The target is a resolvase, one of the enzymes that cut branched DNA left over from recombination. The site in question is a helical stretch of the protein, together with the loop leading into it and a few residues nearby.

Target sequence: MKINIKPLSINDAFLGRRFKSNKYKMYEFELWYKLPDLKIPKGIKLELKINVGFSSKGSDLDNICKPFQDVISKKYKFNDNQIYRLVMNKEIVKKGSEFIYFELSEY

Starting binder, a 72-residue miniprotein: QEPPVNLSEAELRRELEALHDRYEEIEEAAEAAGAPGGDFDEALRDPEFRRIWRRLIRAPEFFEFLRRQMAQ

Every structure and binding effect described here is computed, and none has been measured. Each step makes one or more replacements in the parent sequence, meaning the best design so far, and is judged against it. At the outset, the model cannot place the binder on the target with any confidence.

The first step is E24V/F49L, in the binder's first and third helices. Neither original residue has a contact we can trust. With these replacements, the complex is predicted to form less readily. The placement remains uncertain, so the structure offers no explanation, and the parent stays.

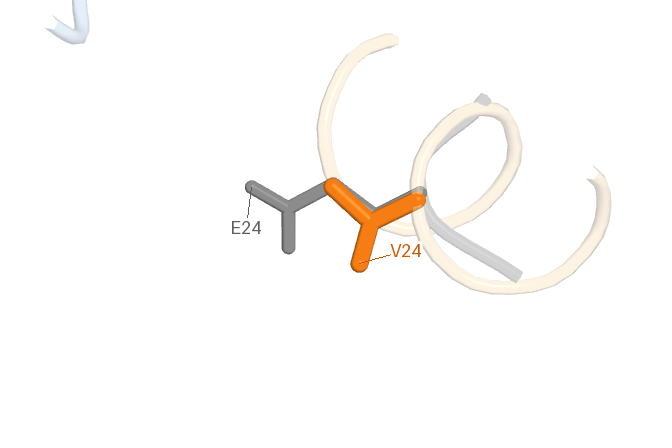
E24V, with the old binder overlaid on the new pose and no target residue near enough to draw; in the close-ups, old side chains are gray, new ones orange and target residues blue. Dashes in these pictures mark polar contacts in a single prediction; the description keeps to bonds found in a majority of the models.

Next comes F63N/M70I, both in the fourth helix and again without known partners. With the pair in place, the target is predicted to be engaged worse than by the parent. There is still no reliable pose, and we cannot tell which replacement matters. Both are dropped.

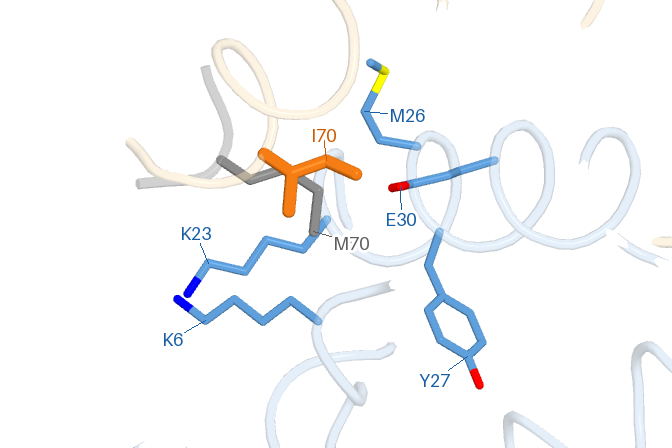
M70I with target residues K6, K23, M26, Y27 and E30.

F63Y adds only a hydroxyl to the ring of that same phenylalanine, whose partners remain unknown. It is a predicted loss for binding. The binder still finds no dependable position, leaving the cause open, and F63 stays.

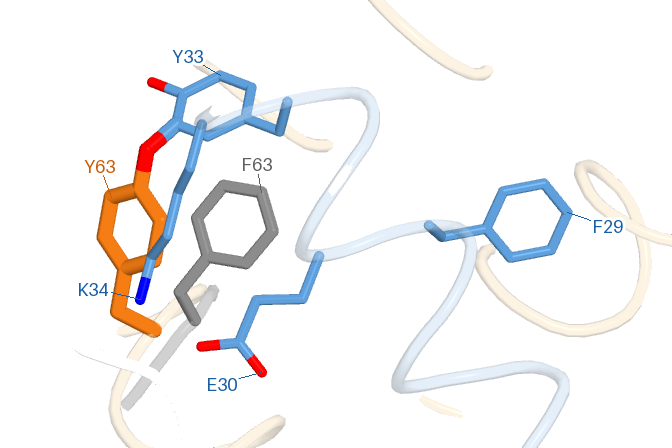
F63Y with target residues F29, E30, Y33 and K34.

E24D shortens a first-helix glutamate, so far without a defined contact, by one carbon. The complex is now expected to form more readily. A credible pose appears, with D24 making a salt bridge to the target's K25. Valine could not offer that charge, and the shorter aspartate may hold it in a better place than glutamate does. E24D joins the parent sequence.

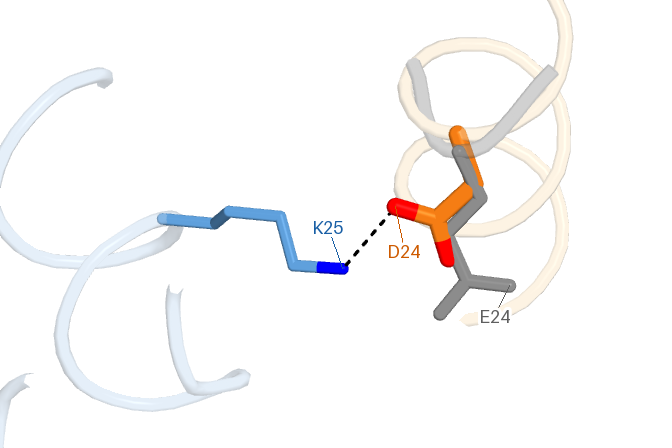
E24D with the target's K25.

D39Y alters the loop after the binder's first helix, where the aspartate rests against the target's W32. In the model, this variant engages the target worse than the parent. The tyrosine only grazes the target's K20. The binder's H20 also leaves target N22, and its F40 loses a backbone hydrogen bond to target E28. A large ring probably fits this loop poorly, and it is not kept.

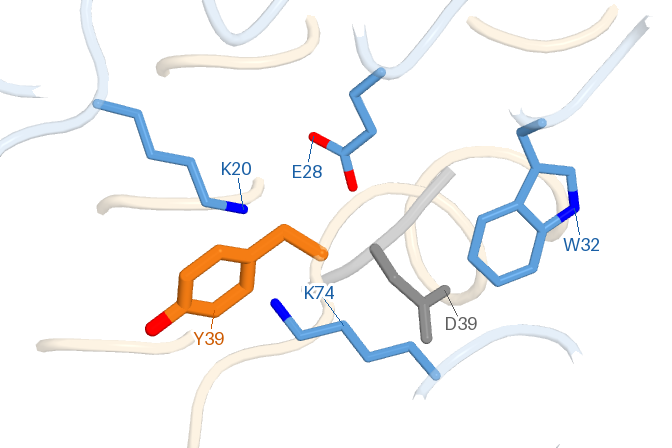
D39Y with target residues K20, E28, W32 and K74.

The next step is D39F/D41I/A71L. Both aspartates lie against the target's W32, with D41 also hydrogen-bonding to it, while A71 has no lasting contact. The combination is a large predicted loss for binding. The pose becomes unreliable again. Another ring at 39 and the removal of a hydrogen-bonding group at 41 are both plausible causes, and all three replacements are discarded.

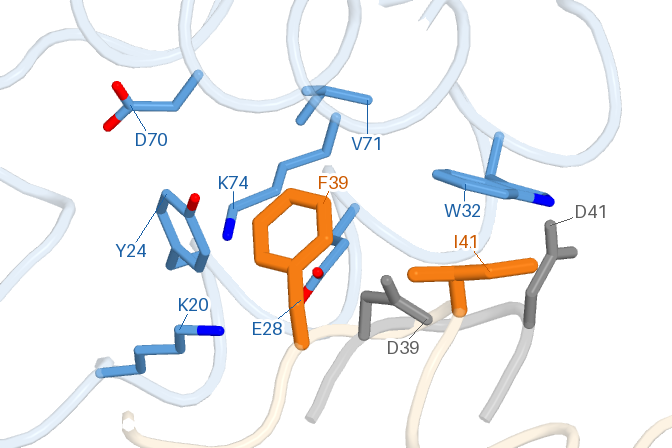
D39F and D41I with target residues K20, Y24, E28, W32, D70, V71 and K74.

D39Y/F40L pairs the loop tyrosine with a change in the second helix. D39 touches the target's W32, while F40 nestles against F29 and W32 and bonds to E28 through its backbone. This complex is predicted to form far less readily, and no trustworthy pose survives. Since D39Y alone costs less, the smaller leucine likely adds damage by giving up contact between aromatic rings. The parent is unchanged.

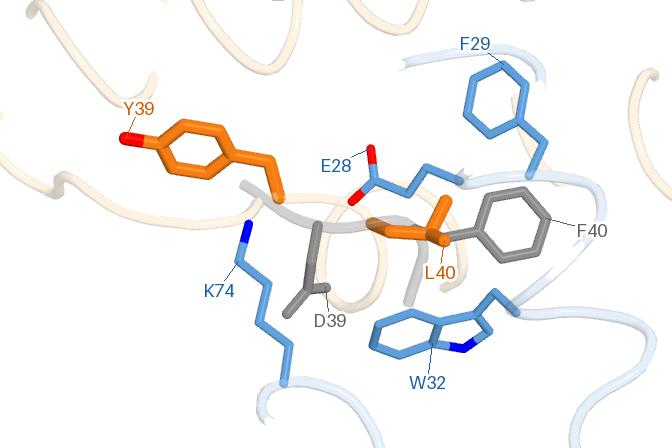
F40L and D39Y with target residues E28, F29, W32 and K74.

In G37I/W53Y, the loop glycine has no steady partner, and the third-helix tryptophan lies against the target's F29 and Y33. With both in place, the target is predicted to be engaged far better. I37 reaches target R18 and F19, while Y53 stays on F29 and hydrogen-bonds to its backbone.

The rest of the interface adjusts. The binder's L16 meets F29, and its E27 and D39 form salt bridges with target K25 and K20, respectively. Some contacts go, including D39's with W32. Extra nonpolar surface in the loop and a well-placed hydroxyl could each help, and both replacements are carried forward.

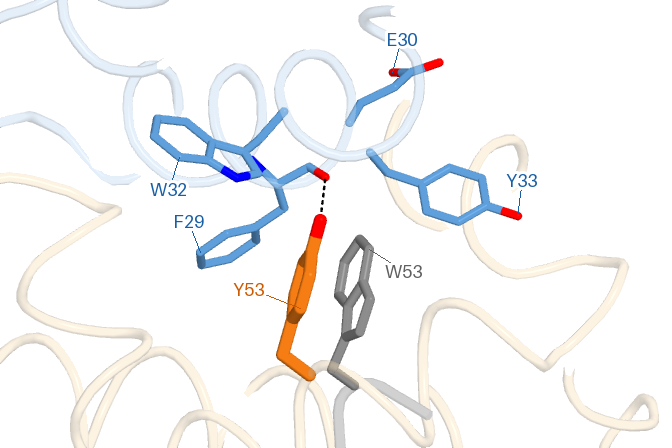
W53Y with target residues F29, E30, W32 and Y33.

F49L now returns alone, at a position where the phenylalanine touches the target's F29. It is a large computed loss for binding. The model can no longer settle on a pose. Leucine is hydrophobic too, so the broad, flat ring itself seems to matter, either against F29 or in supporting the binder's fold. F49 stays.

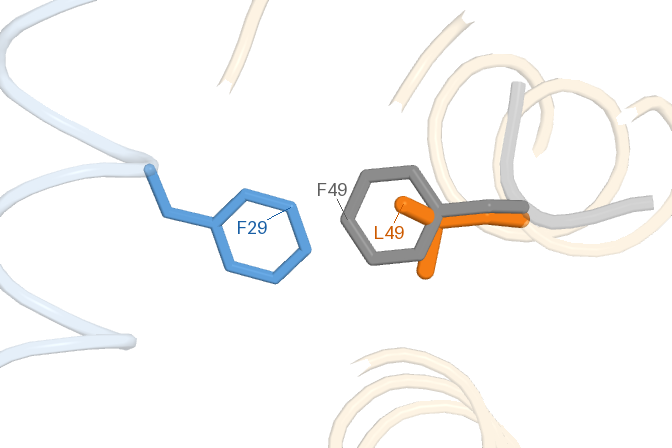
F49L with the target's F29.

H20L/E31A/D39G changes the first helix and the loop. The binder's H20 lies against target N22, K25 and F29, and its E31 against F19. D39 bridges to target K20 and K74, but also sits near the like-charged E28. The new complex is expected to form more readily.

L20 keeps the histidine's partners, A31 has no steady contact, and G39 just brushes the two lysines. The binder's L16 also picks up target M26. Leucine may suit the surface around F29 better, and glycine may ease repulsion from E28 without adding bulk. Their shares cannot be separated, and all three enter the parent sequence.

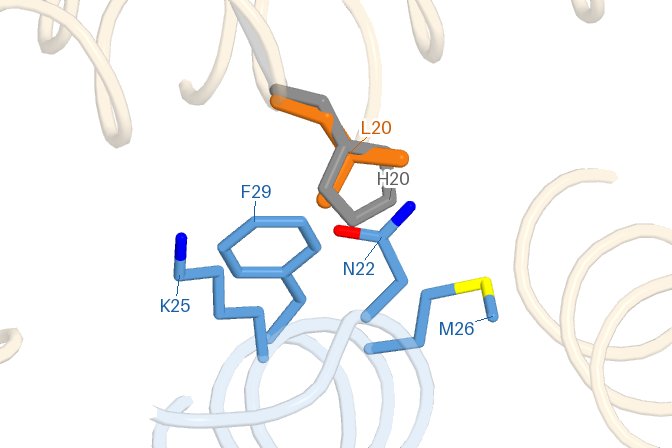
H20L with target residues N22, K25, M26 and F29.

L19M/F63H replaces a leucine touching the target's F29 and a phenylalanine spread across its E30, Y33 and K34. The modelled binder engages the target far worse than its parent. M19 still reaches F29, but H63 keeps only K34, to which it hydrogen-bonds. The binder's R67 loses both its salt bridge to target E30 and its hydrogen bond to the backbone of N4. Every more polar residue tried at 63 has been part of a predicted loss, which points to the histidine, though M19 may contribute. Neither is kept.

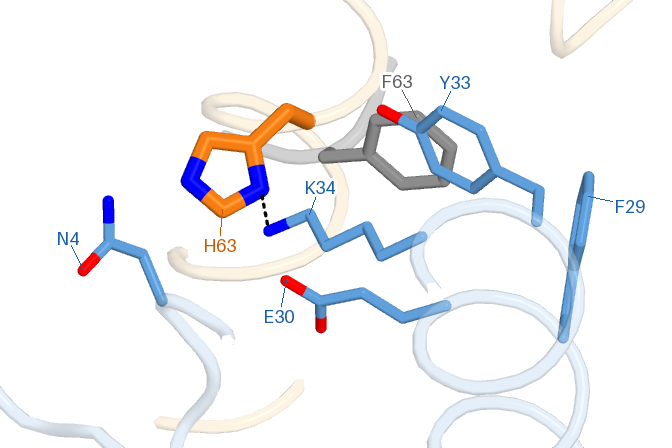
F63H with target residues N4, F29, E30, Y33 and K34.

Next is Y23L/L66G. The binder's Y23 hydrogen-bonds to target K20 and E28 while lying against K25 and F29, and L66 covers M26. The pair is a large predicted loss for binding. L23 keeps the nonpolar contacts but cannot make the hydrogen bonds, and G66 hardly reaches M26. Other fourth-helix residues move onto the target, while the binder's L16 slips off M26 and F29. Glycine may also weaken its helix. Either replacement could be responsible, and the parent stands.

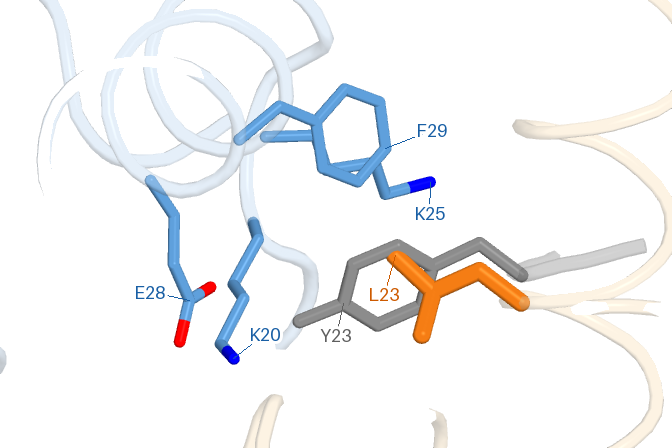
Y23L with target residues K20, K25, E28 and F29.

E28R/G38V involves the binder's own E28, which has no steady contact, and a loop glycine that skims the target's K20. With these replacements, the complex is predicted to form more readily. R28 only grazes target F19, but V38 makes a backbone hydrogen bond to K20. The binder's E27 and A31 settle against F19 as I37 leaves it, and E27 also bonds to the backbone of K20. Valine may stiffen the loop in a useful shape, although it is not tested apart from the arginine. Both are carried forward.

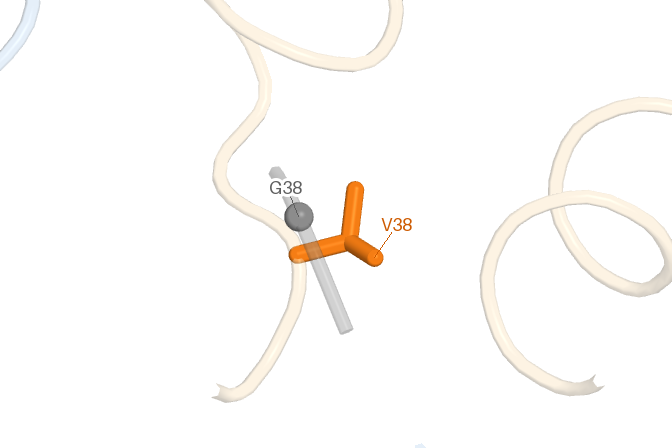
G38V, with no target residue near enough to draw.

In F40Y/Q69L, the phenylalanine sits against the target's E28, F29 and W32, and the glutamine against M26. The target is predicted to be engaged far worse than by the parent. Both new residues keep those partners, yet the pose shifts. Despite some new contacts, the binder's L20 comes away from target N22 and F29, and Y23 loses its hydrogen bond to K20. A snug site at 40 may tolerate neither an extra hydroxyl nor the earlier leucine, but Q69L could share the blame. Both are dropped.

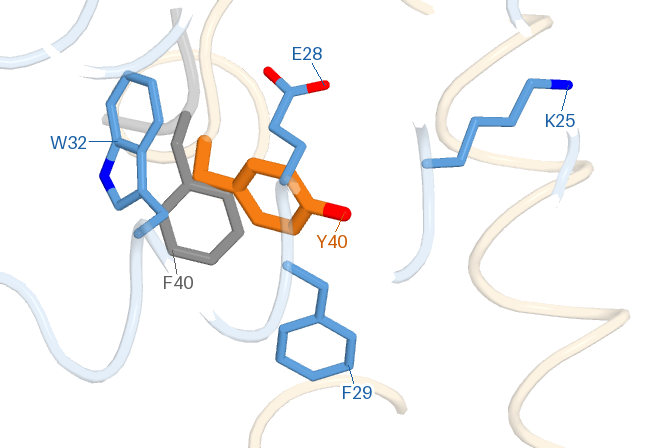
F40Y with target residues K25, E28, F29 and W32, the old binder overlaid on the new pose.

L20M/V38D/D41N revisits three positions. The binder's L20 touches target N22, K25 and F29, V38 bonds to K20 through its backbone, and D41 lies against W32 and K74. The set is a predicted loss for binding. M20 keeps the same neighbors and N41 gains a hydrogen bond to the backbone of K74, but D38 loses the link to K20. The binder's E27 trades its contacts with F19, K25 and the K20 backbone for a salt bridge to K20. A looser hold on the target's loop is a possible cause, and the parent is retained.

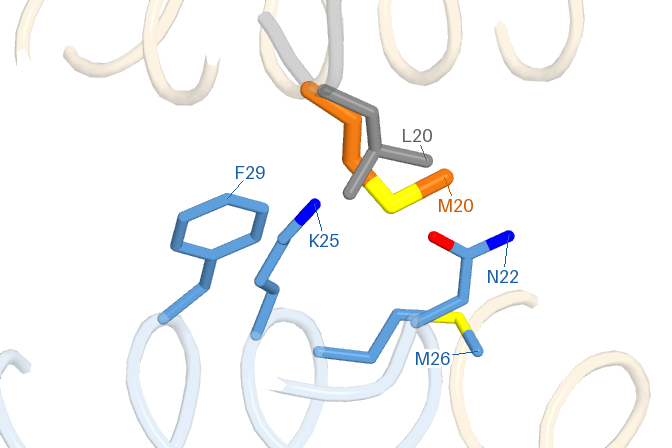
L20M with target residues N22, K25, M26 and F29.

D41E/L66F enlarges an aspartate touching the target's W32 and K74 and a leucine touching its M26. This complex is expected to form far less readily. E41 keeps the same partners and F66 adds target E30, while the binder's L16 loses M26. The ring may crowd that patch, but these small contact changes do not explain so large a drop. Neither replacement is kept.

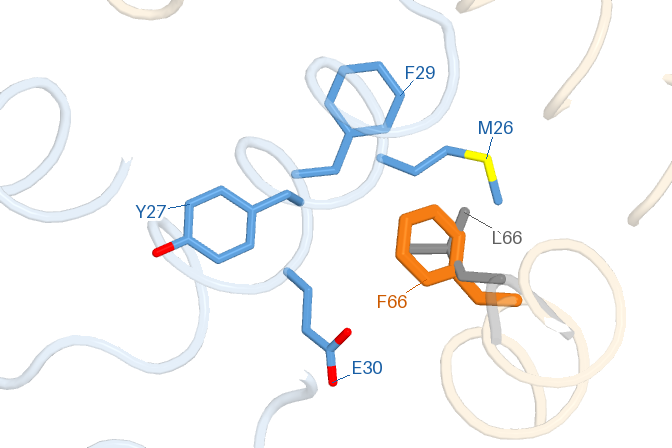
L66F with target residues M26, Y27, F29 and E30.

The best design overall carries H20L/E24D/E28R/E31A/G37I/G38V/D39G/W53Y. It is predicted to bind far better than the start, with a confidently modelled interface.

Final sequence: QEPPVNLSEAELRRELEALLDRYDEIERAAAAAGAPIVGFDEALRDPEFRRIYRRLIRAPEFFEFLRRQMAQ

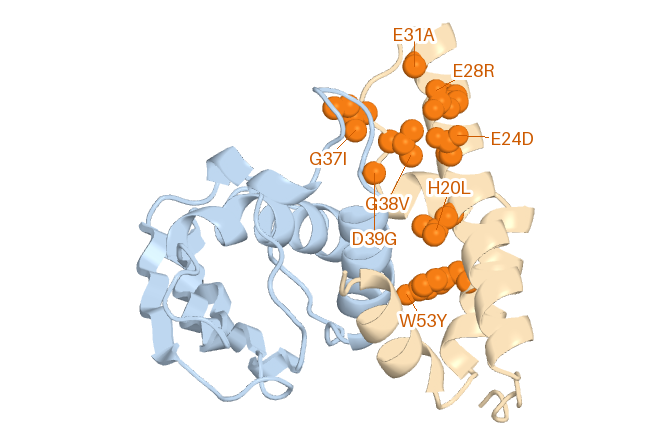
The final complex, with the target pale blue, the binder pale orange and side chains that differ from the start as orange spheres.

For this target, the predictions favor a hydrophobic cradle around its F29, built from the binder's L16, L19, L20, Y23, F40, F49 and Y53. The binder's F40, D41 and L44 cover target W32, its I57 and F63 meet Y33, and its L66, Q69 and M70 gather around M26. Phenylalanine is preferred at 49 and 63, and probably at 40.

Polar contacts frame that core. Tyrosines at 23 and 53 supply both rings and hydrogen bonds. The binder's acidic E27 pairs with target K25, and its basic R67 with E30. Aspartate is favored at 24, although its early salt bridge is not among the final contacts. The binder's loop from 35 to 38 holds target R18 and K20 through backbone hydrogen bonds, with I37 resting against F14 and R18.

The predictions argue against a bulky ring at binder position 39 and against trading the core phenylalanines for smaller or more polar residues. With less certainty, since these changes came in combinations, they also discourage removing the tyrosine at 23, resizing the leucine at 66 or replacing the aspartate at 41.